Designing a minibinder against a ginger leucine-rich repeat protein

The target was leucine-rich repeat-containing protein 74B-like from Zingiber officinale.

Target sequence, possibly a single domain of the protein: MLRLWKFPMQRLSDILKVNGCIQELQLNSSGIGDEGARVIADMLKENQTLRVLELNNNMIEYSGFASLAGALVENKAIRSIHLKLIRLTHT

Starting minibinder sequence: DNNKVIETLRVEARIPFASPDGIDYLNFQLDIDIYEDESEEDIRKKYLLYDLAQKLVAEVESSDEEDPDKLIKYFMSELAKIFLRLA

Here is the predicted structure of the unmutated complex.
Amino acid sequence: MLRLWKFPMQRLSDILKVNGCIQELQLNSSGIGDEGARVIADMLKENQTLRVLELNNNMIEYSGFASLAGALVENKAIRSIHLKLIRLTHT
Amino acid sequence: DNNKVIETLRVEARIPFASPDGIDYLNFQLDIDIYEDESEEDIRKKYLLYDLAQKLVAEVESSDEEDPDKLIKYFMSELAKIFLRLA
């Protein structure tokens, strides 16, 4: 798989925006790129119950990380976040 | 085409965080993988990111700021700027 397949990240994001029960989200090795990271960032601006987020071994580059960092300015619930910057794709 | 990682640079921080029960901490971990066949430009950007992030962590961990909400906002805002600057 050389590209991120269309993953239903928007559906997961929509669920987590209203779900108050999920406290840990592990999305390691899930083919998430910068667009997926932006969708997660948008969810984090509204979700206040998630405590742990792991995004290791994905395809997130600088702009995706910037989106996540920006969302964490607004999110007061997250207690642990693990990220990995991997091979960069060309612009 | 080579996916061999030759080095991993790790940035860790414990950032104070206000909660209803007092002061809690955000545990932040960023791993930066360096690949064997990565371009010199990309490698240089990754080392610069590592250096800037480590300096930011040191600044935050030594801060006299008493308001944890201000401290975490500062850390995350500056970190986002570093990522965007290197994009």

None of these binders was made or assayed, so all structures and binding effects are predictions.

The first step, Phe17Arg in the binder's first strand, improved predicted binding. The phenylalanine had rested against the target's Lys76 and Arg79. Arginine still lay against Lys76 and added hydrogen bonds to the target backbone at Lys76 and Ile78, which presumably outweighed its like charge near Arg79 and the loss of a salt bridge between binder Asp69 and target Lys76. This design became the template, meaning the best design so far, on which further swaps were made and judged.

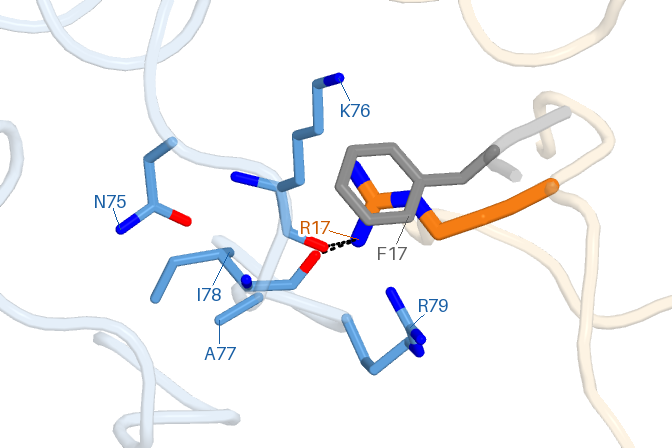
Phe17Arg beside target residues Asn75 to Arg79, with the old side chain in gray, the new one in orange and the target's residues in blue. The close-ups each come from a single predicted structure, whose polar contacts are dashed; only those that persist from model to model count as bonds in the text.

Leu84Tyr, in the binder's second helix, was predicted to weaken binding. Leucine had sat against target Ala66, whereas the tyrosine lay against target Tyr62. The new aromatic contact apparently did not make up for leaving the small alanine, and the template kept its leucine.

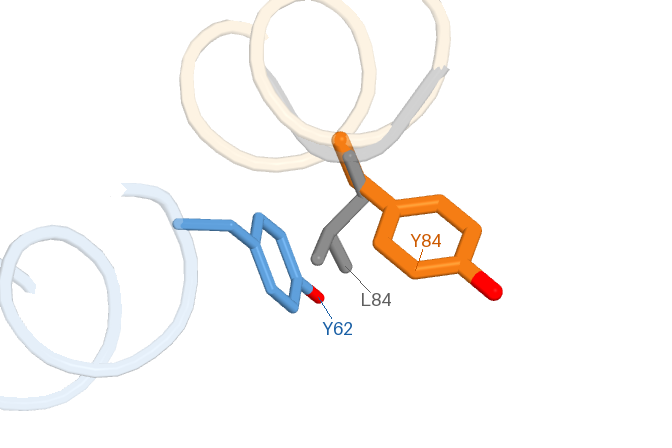
Leu84Tyr with target Tyr62, the old binder superimposed on the new pose.

In the second strand, Leu30Phe greatly reduced predicted binding. Leucine had touched target Leu83, and the ring reached the target's Phe65 and Leu85 as well, so the contacts alone did not explain the loss. One possibility is that the ring was too bulky for a position on the strand that paired with the target.

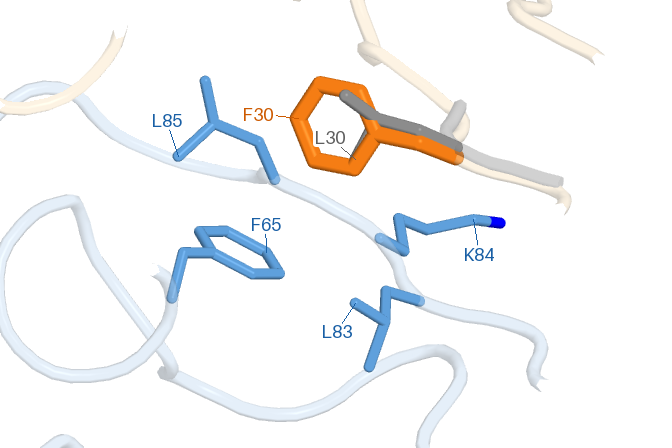
Leu30Phe among target Phe65, Leu83, Lys84 and Leu85.

The next step, Leu86Glu near the end of the second helix, was computed to be unfavorable. Leucine had leaned on the ring of target Tyr62, while glutamate found no lasting partner. New contacts elsewhere, including a hydrogen bond from binder Ser77 to that tyrosine, seemingly could not replace the nonpolar packing.

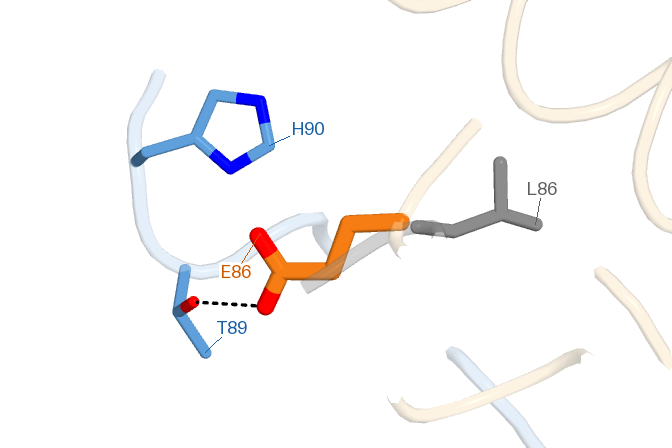
Leu86Glu with target Thr89 and His90, the old binder overlaid on the new pose.

Back at binder position 84, Leu84Met was predicted to diminish binding. Methionine met target Ala66 just as leucine had, leaving no obvious cause in the contacts, although a more flexible chain may cost more to hold in place. Binder Asp69 regained its salt bridge to target Lys76, but leucine remained preferable to both replacements.

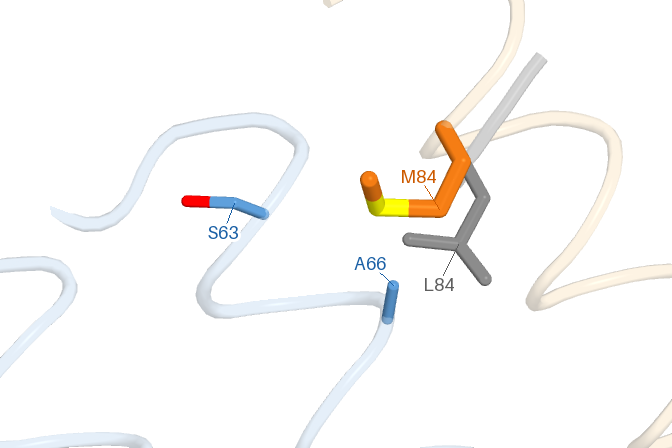
Leu84Met next to target Ser63 and Ala66.

With Ala87Val, at the binder's C terminus, predicted binding was reduced. Alanine had only grazed the target's Tyr62 and Ser63, and valine made no persistent contact. Such marginal contacts explained little, though the branched side chain may have been harder to accommodate beside the target helix.

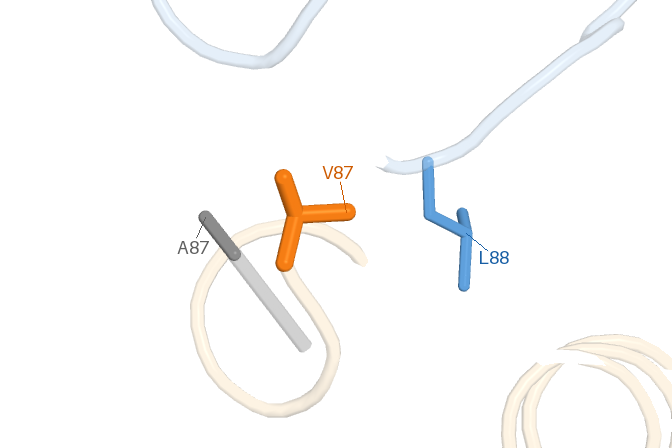
Ala87Val and target Leu88, with the old binder superimposed on the new pose.

Lys46Pro, in the first helix, left predicted binding essentially unchanged. Lysine had lain against target Leu85 and Leu88 and hydrogen-bonded to the backbone of target Ile86, while proline merely brushed target Tyr62. Proline also tends to disrupt helices, but new contacts from the binder's Tyr35 and Glu38 to target Arg87 may have compensated. The swap was not carried forward.

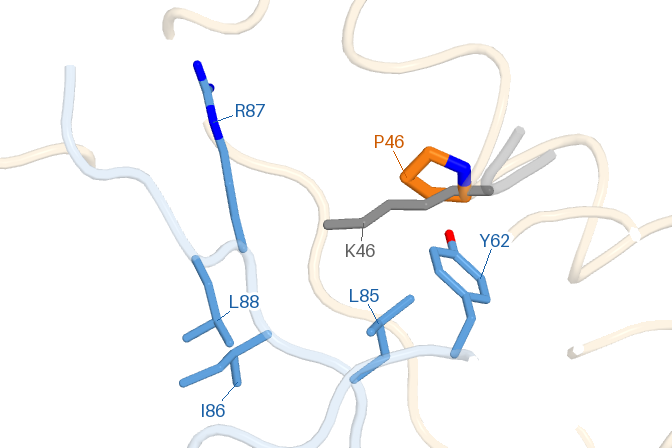
Lys46Pro with target Tyr62 and the stretch from Leu85 to Leu88.

One residue earlier in that helix, Lys45Ala was predicted to weaken binding. The lysine had rested on target Tyr62, whereas alanine lost that contact and only skimmed target Leu88. The long hydrocarbon portion of a lysine can cover an aromatic ring, and a methyl group was probably too short to do so.

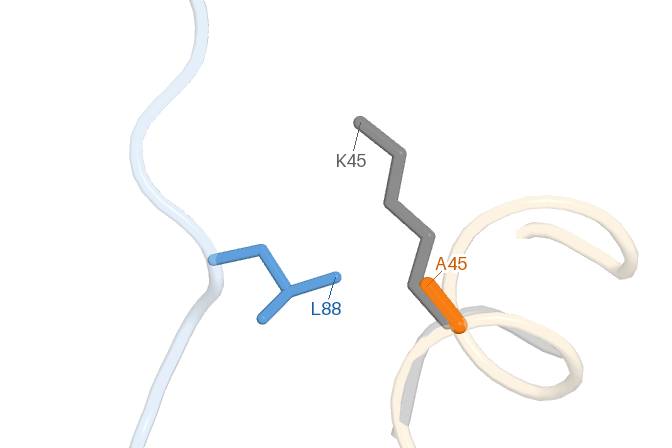
Lys45Ala near target Leu88, the old binder overlaid on the new pose.

Leu86Asn revisited the end of the second helix and reduced predicted binding. Like glutamate before it, asparagine gave up the contact with target Tyr62 and formed no steady substitute. Since a neutral and a charged polar residue both fell short, the likelier cause was the missing hydrophobic side chain, more than charge itself.

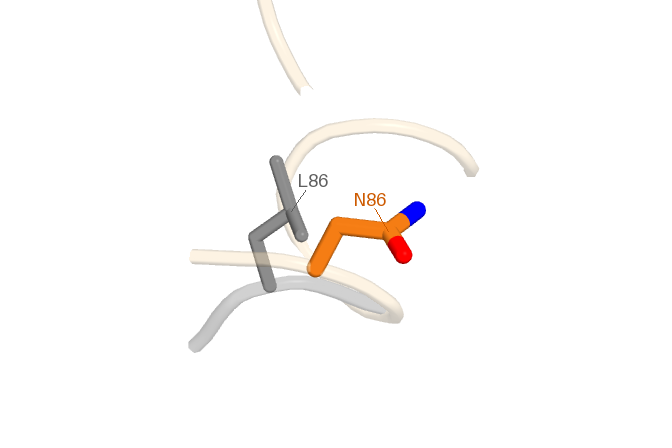
Leu86Asn, with the old binder superimposed on the new pose and no target residue near enough to draw.

Predicted binding was about the same after Gln29Asn, in the second strand. Both residues made backbone hydrogen bonds with the target's Ile81 and Leu83, and both lay against its His82. Strand pairing works through the main chain, which probably explains why a shorter amide was tolerated. The template retained glutamine.

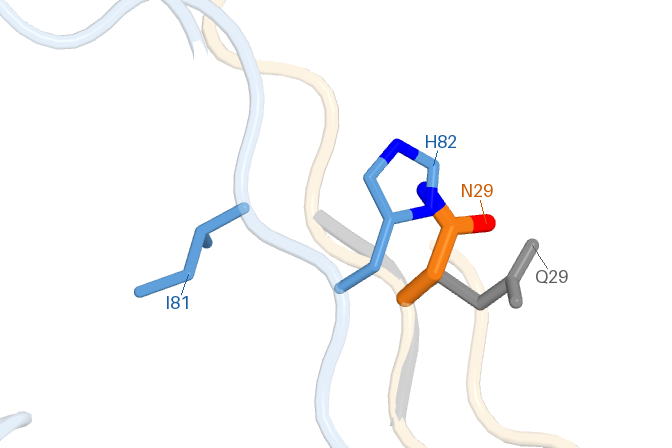
Gln29Asn alongside target Ile81 and His82.

Farther along that strand, Tyr35Gln was computed to be unfavorable. Tyrosine had packed against Ile86 and Arg87 in the target's loop, but glutamine hardly reached either, and the hydrogen bond from the backbone of binder Asn2 to target Arg87 disappeared. A broad ring likely gave the loop a better surface to rest on than a slender polar chain did.

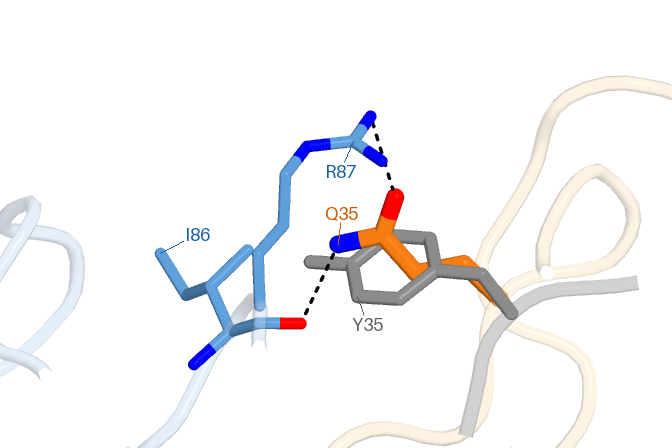
Tyr35Gln beside target Ile86 and Arg87.

The swap Phe83Met, in the second helix, was predicted to diminish binding. Phenylalanine had spanned Tyr62, Phe65, Ala66 and Ala69 on the target helix. Methionine kept the aromatic partners and reached target Leu85, but let go of the alanines. This suggested that the shape of the ring mattered as well as its hydrophobicity.

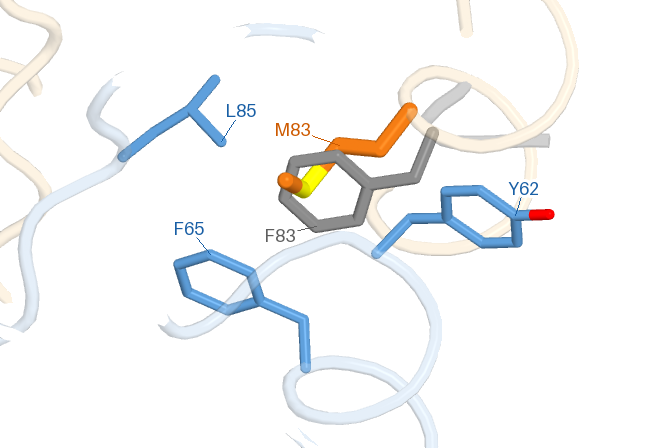
Phe83Met with target Tyr62, Phe65 and Leu85, the old binder overlaid on the new pose.

Asp37Asn, in the loop after the binder's second strand, sharply reduced predicted binding. Aspartate had formed a salt bridge with target Arg87, and asparagine held no steady contact. The binder's Asn2 and Tyr35 also lost their hold on that arginine. Because the swap removed the charge with almost no change in size, the salt bridge appeared to organize this whole cluster.

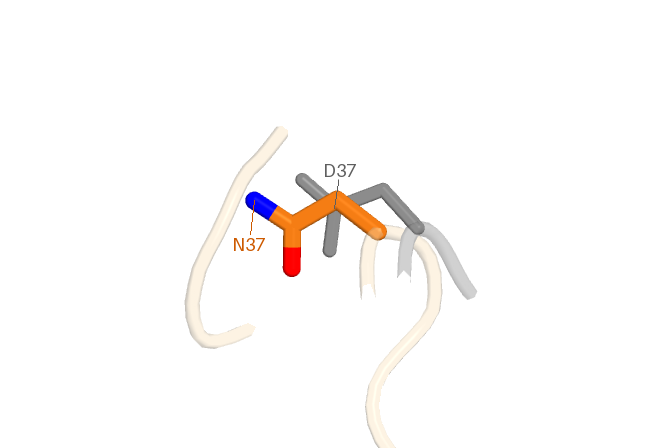
Asp37Asn, with the old binder superimposed on the new pose and no target residue within drawing range.

Returning to the second helix, Phe83Gln was computed to be strongly unfavorable. Of the ring's broad contact with the target helix, only a glancing touch on Phe65 remained, although binder Met76 and Ala80 now met that residue. The order of phenylalanine, then methionine, then glutamine fitted a hydrophobic patch that preferred a ring and tolerated a polar amide poorly.

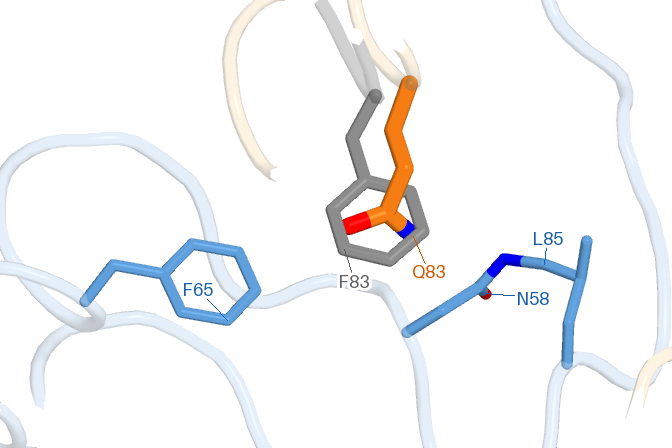
Phe83Gln with target Asn58, Phe65 and Leu85, the old binder overlaid on the new pose.

In the binder loop again, Asp37Ser was predicted to weaken binding greatly. Serine came only into fringe contact with target Arg87, and the salt bridge vanished together with the contacts that binder Asn2 and Tyr35 had made to it. A hydroxyl seemed no better than an amide at standing in for the negative charge.

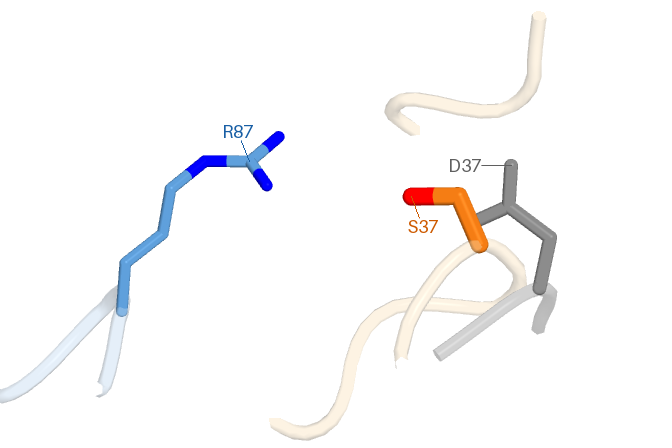
Asp37Ser and target Arg87, with the old binder superimposed on the new pose.

At the same position, Asp37Glu reduced predicted binding, though less severely than the neutral swaps. Glutamate kept the charge yet formed no stable salt bridge with target Arg87, while the neighboring contacts from binder Asn2 and Tyr35 survived. Charge probably helped keep the arginine in place, but the direct pairing seemed to need the shorter reach of aspartate.

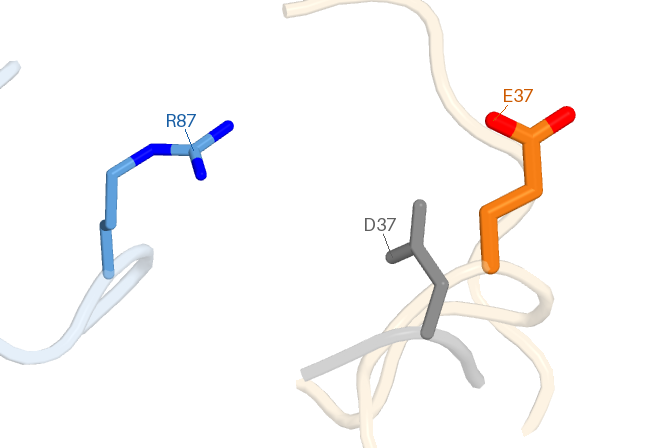
Asp37Glu shown with target Arg87.

Leu49Lys, in the first helix, brought a large drop in predicted binding. Leucine had packed against target Tyr62, whereas lysine left the ring and just grazed target Leu88, which also lost its contact with binder Asp42. A charged group was probably ill suited to this nonpolar spot. The template still carried Phe17Arg alone.

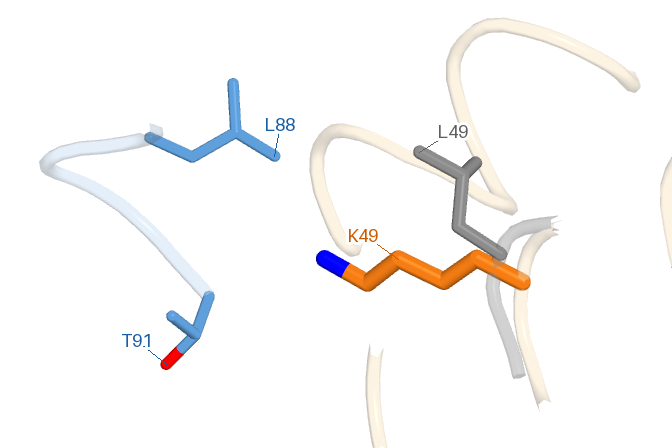
Leu49Lys with target Leu88 and Thr91, the old binder overlaid on the new pose.

Ala80Lys, in the second helix, was predicted to boost binding. Alanine had scarcely reached the target's Ala66, Ala69 and Gly70, while lysine settled against Ala66 and Gly70. These small residues leave room on a helix surface, and the long side chain plausibly filled it, with no salt bridge of its own. Elsewhere, binder Asp24 regained packing against target Arg79, while binder Arg17 lost its hydrogen bond to target Lys76 and binder Asp33 its packing against target Lys84. The swap was kept.

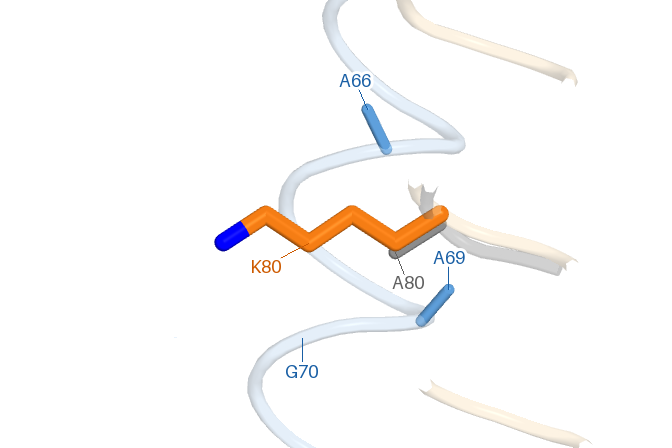
Ala80Lys facing target Ala66, Ala69 and Gly70.

The best design overall combined Phe17Arg and Ala80Lys. Its predicted binding was greatly improved over the start, and its interface was modelled with confidence.

Final minibinder sequence: DNNKVIETLRVEARIPRASPDGIDYLNFQLDIDIYEDESEEDIRKKYLLYDLAQKLVAEVESSDEEDPDKLIKYFMSELKKIFLRLA

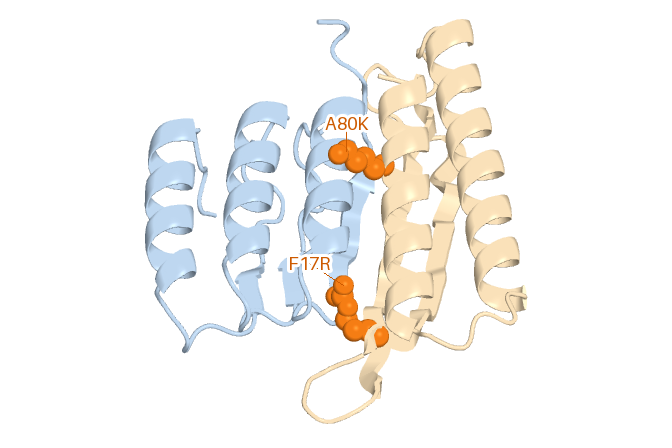
The final complex, with the target in pale blue, the binder in pale orange and the side chains changed by Phe17Arg and Ala80Lys as orange spheres.

Taken together, the predictions favored a binder whose second strand paired, through the backbone of residues 27, 29, 31 and 33, with the target from Arg79 to Leu85. Along that strand, position 29 accepted glutamine or asparagine, but position 30 strongly preferred leucine to phenylalanine. At one end of the pairing, the models favored an arginine at binder position 17 to donate hydrogen bonds to the target's loop backbone. At the other, target Arg87 was best served by a tyrosine at binder position 35 and, above all, an aspartate at 37, where both charge and length appeared to matter.

Against the target helix, the predictions favored hydrocarbon surface of suitable shape and reach. That meant phenylalanine at binder position 83, leucines at 49, 84 and 86, long lysine side chains at 45 and 80, and a small residue at 87. The changes most worth avoiding were neutralizing the binder's Asp37, putting a ring at its position 30, and placing polar or charged groups where its hydrophobic residues met target Tyr62 and Phe65. Extra contacts alone were a poor guide, since the salt bridge from binder Asp69 to target Lys76 returned in many designs with reduced predicted binding and was absent from the best one.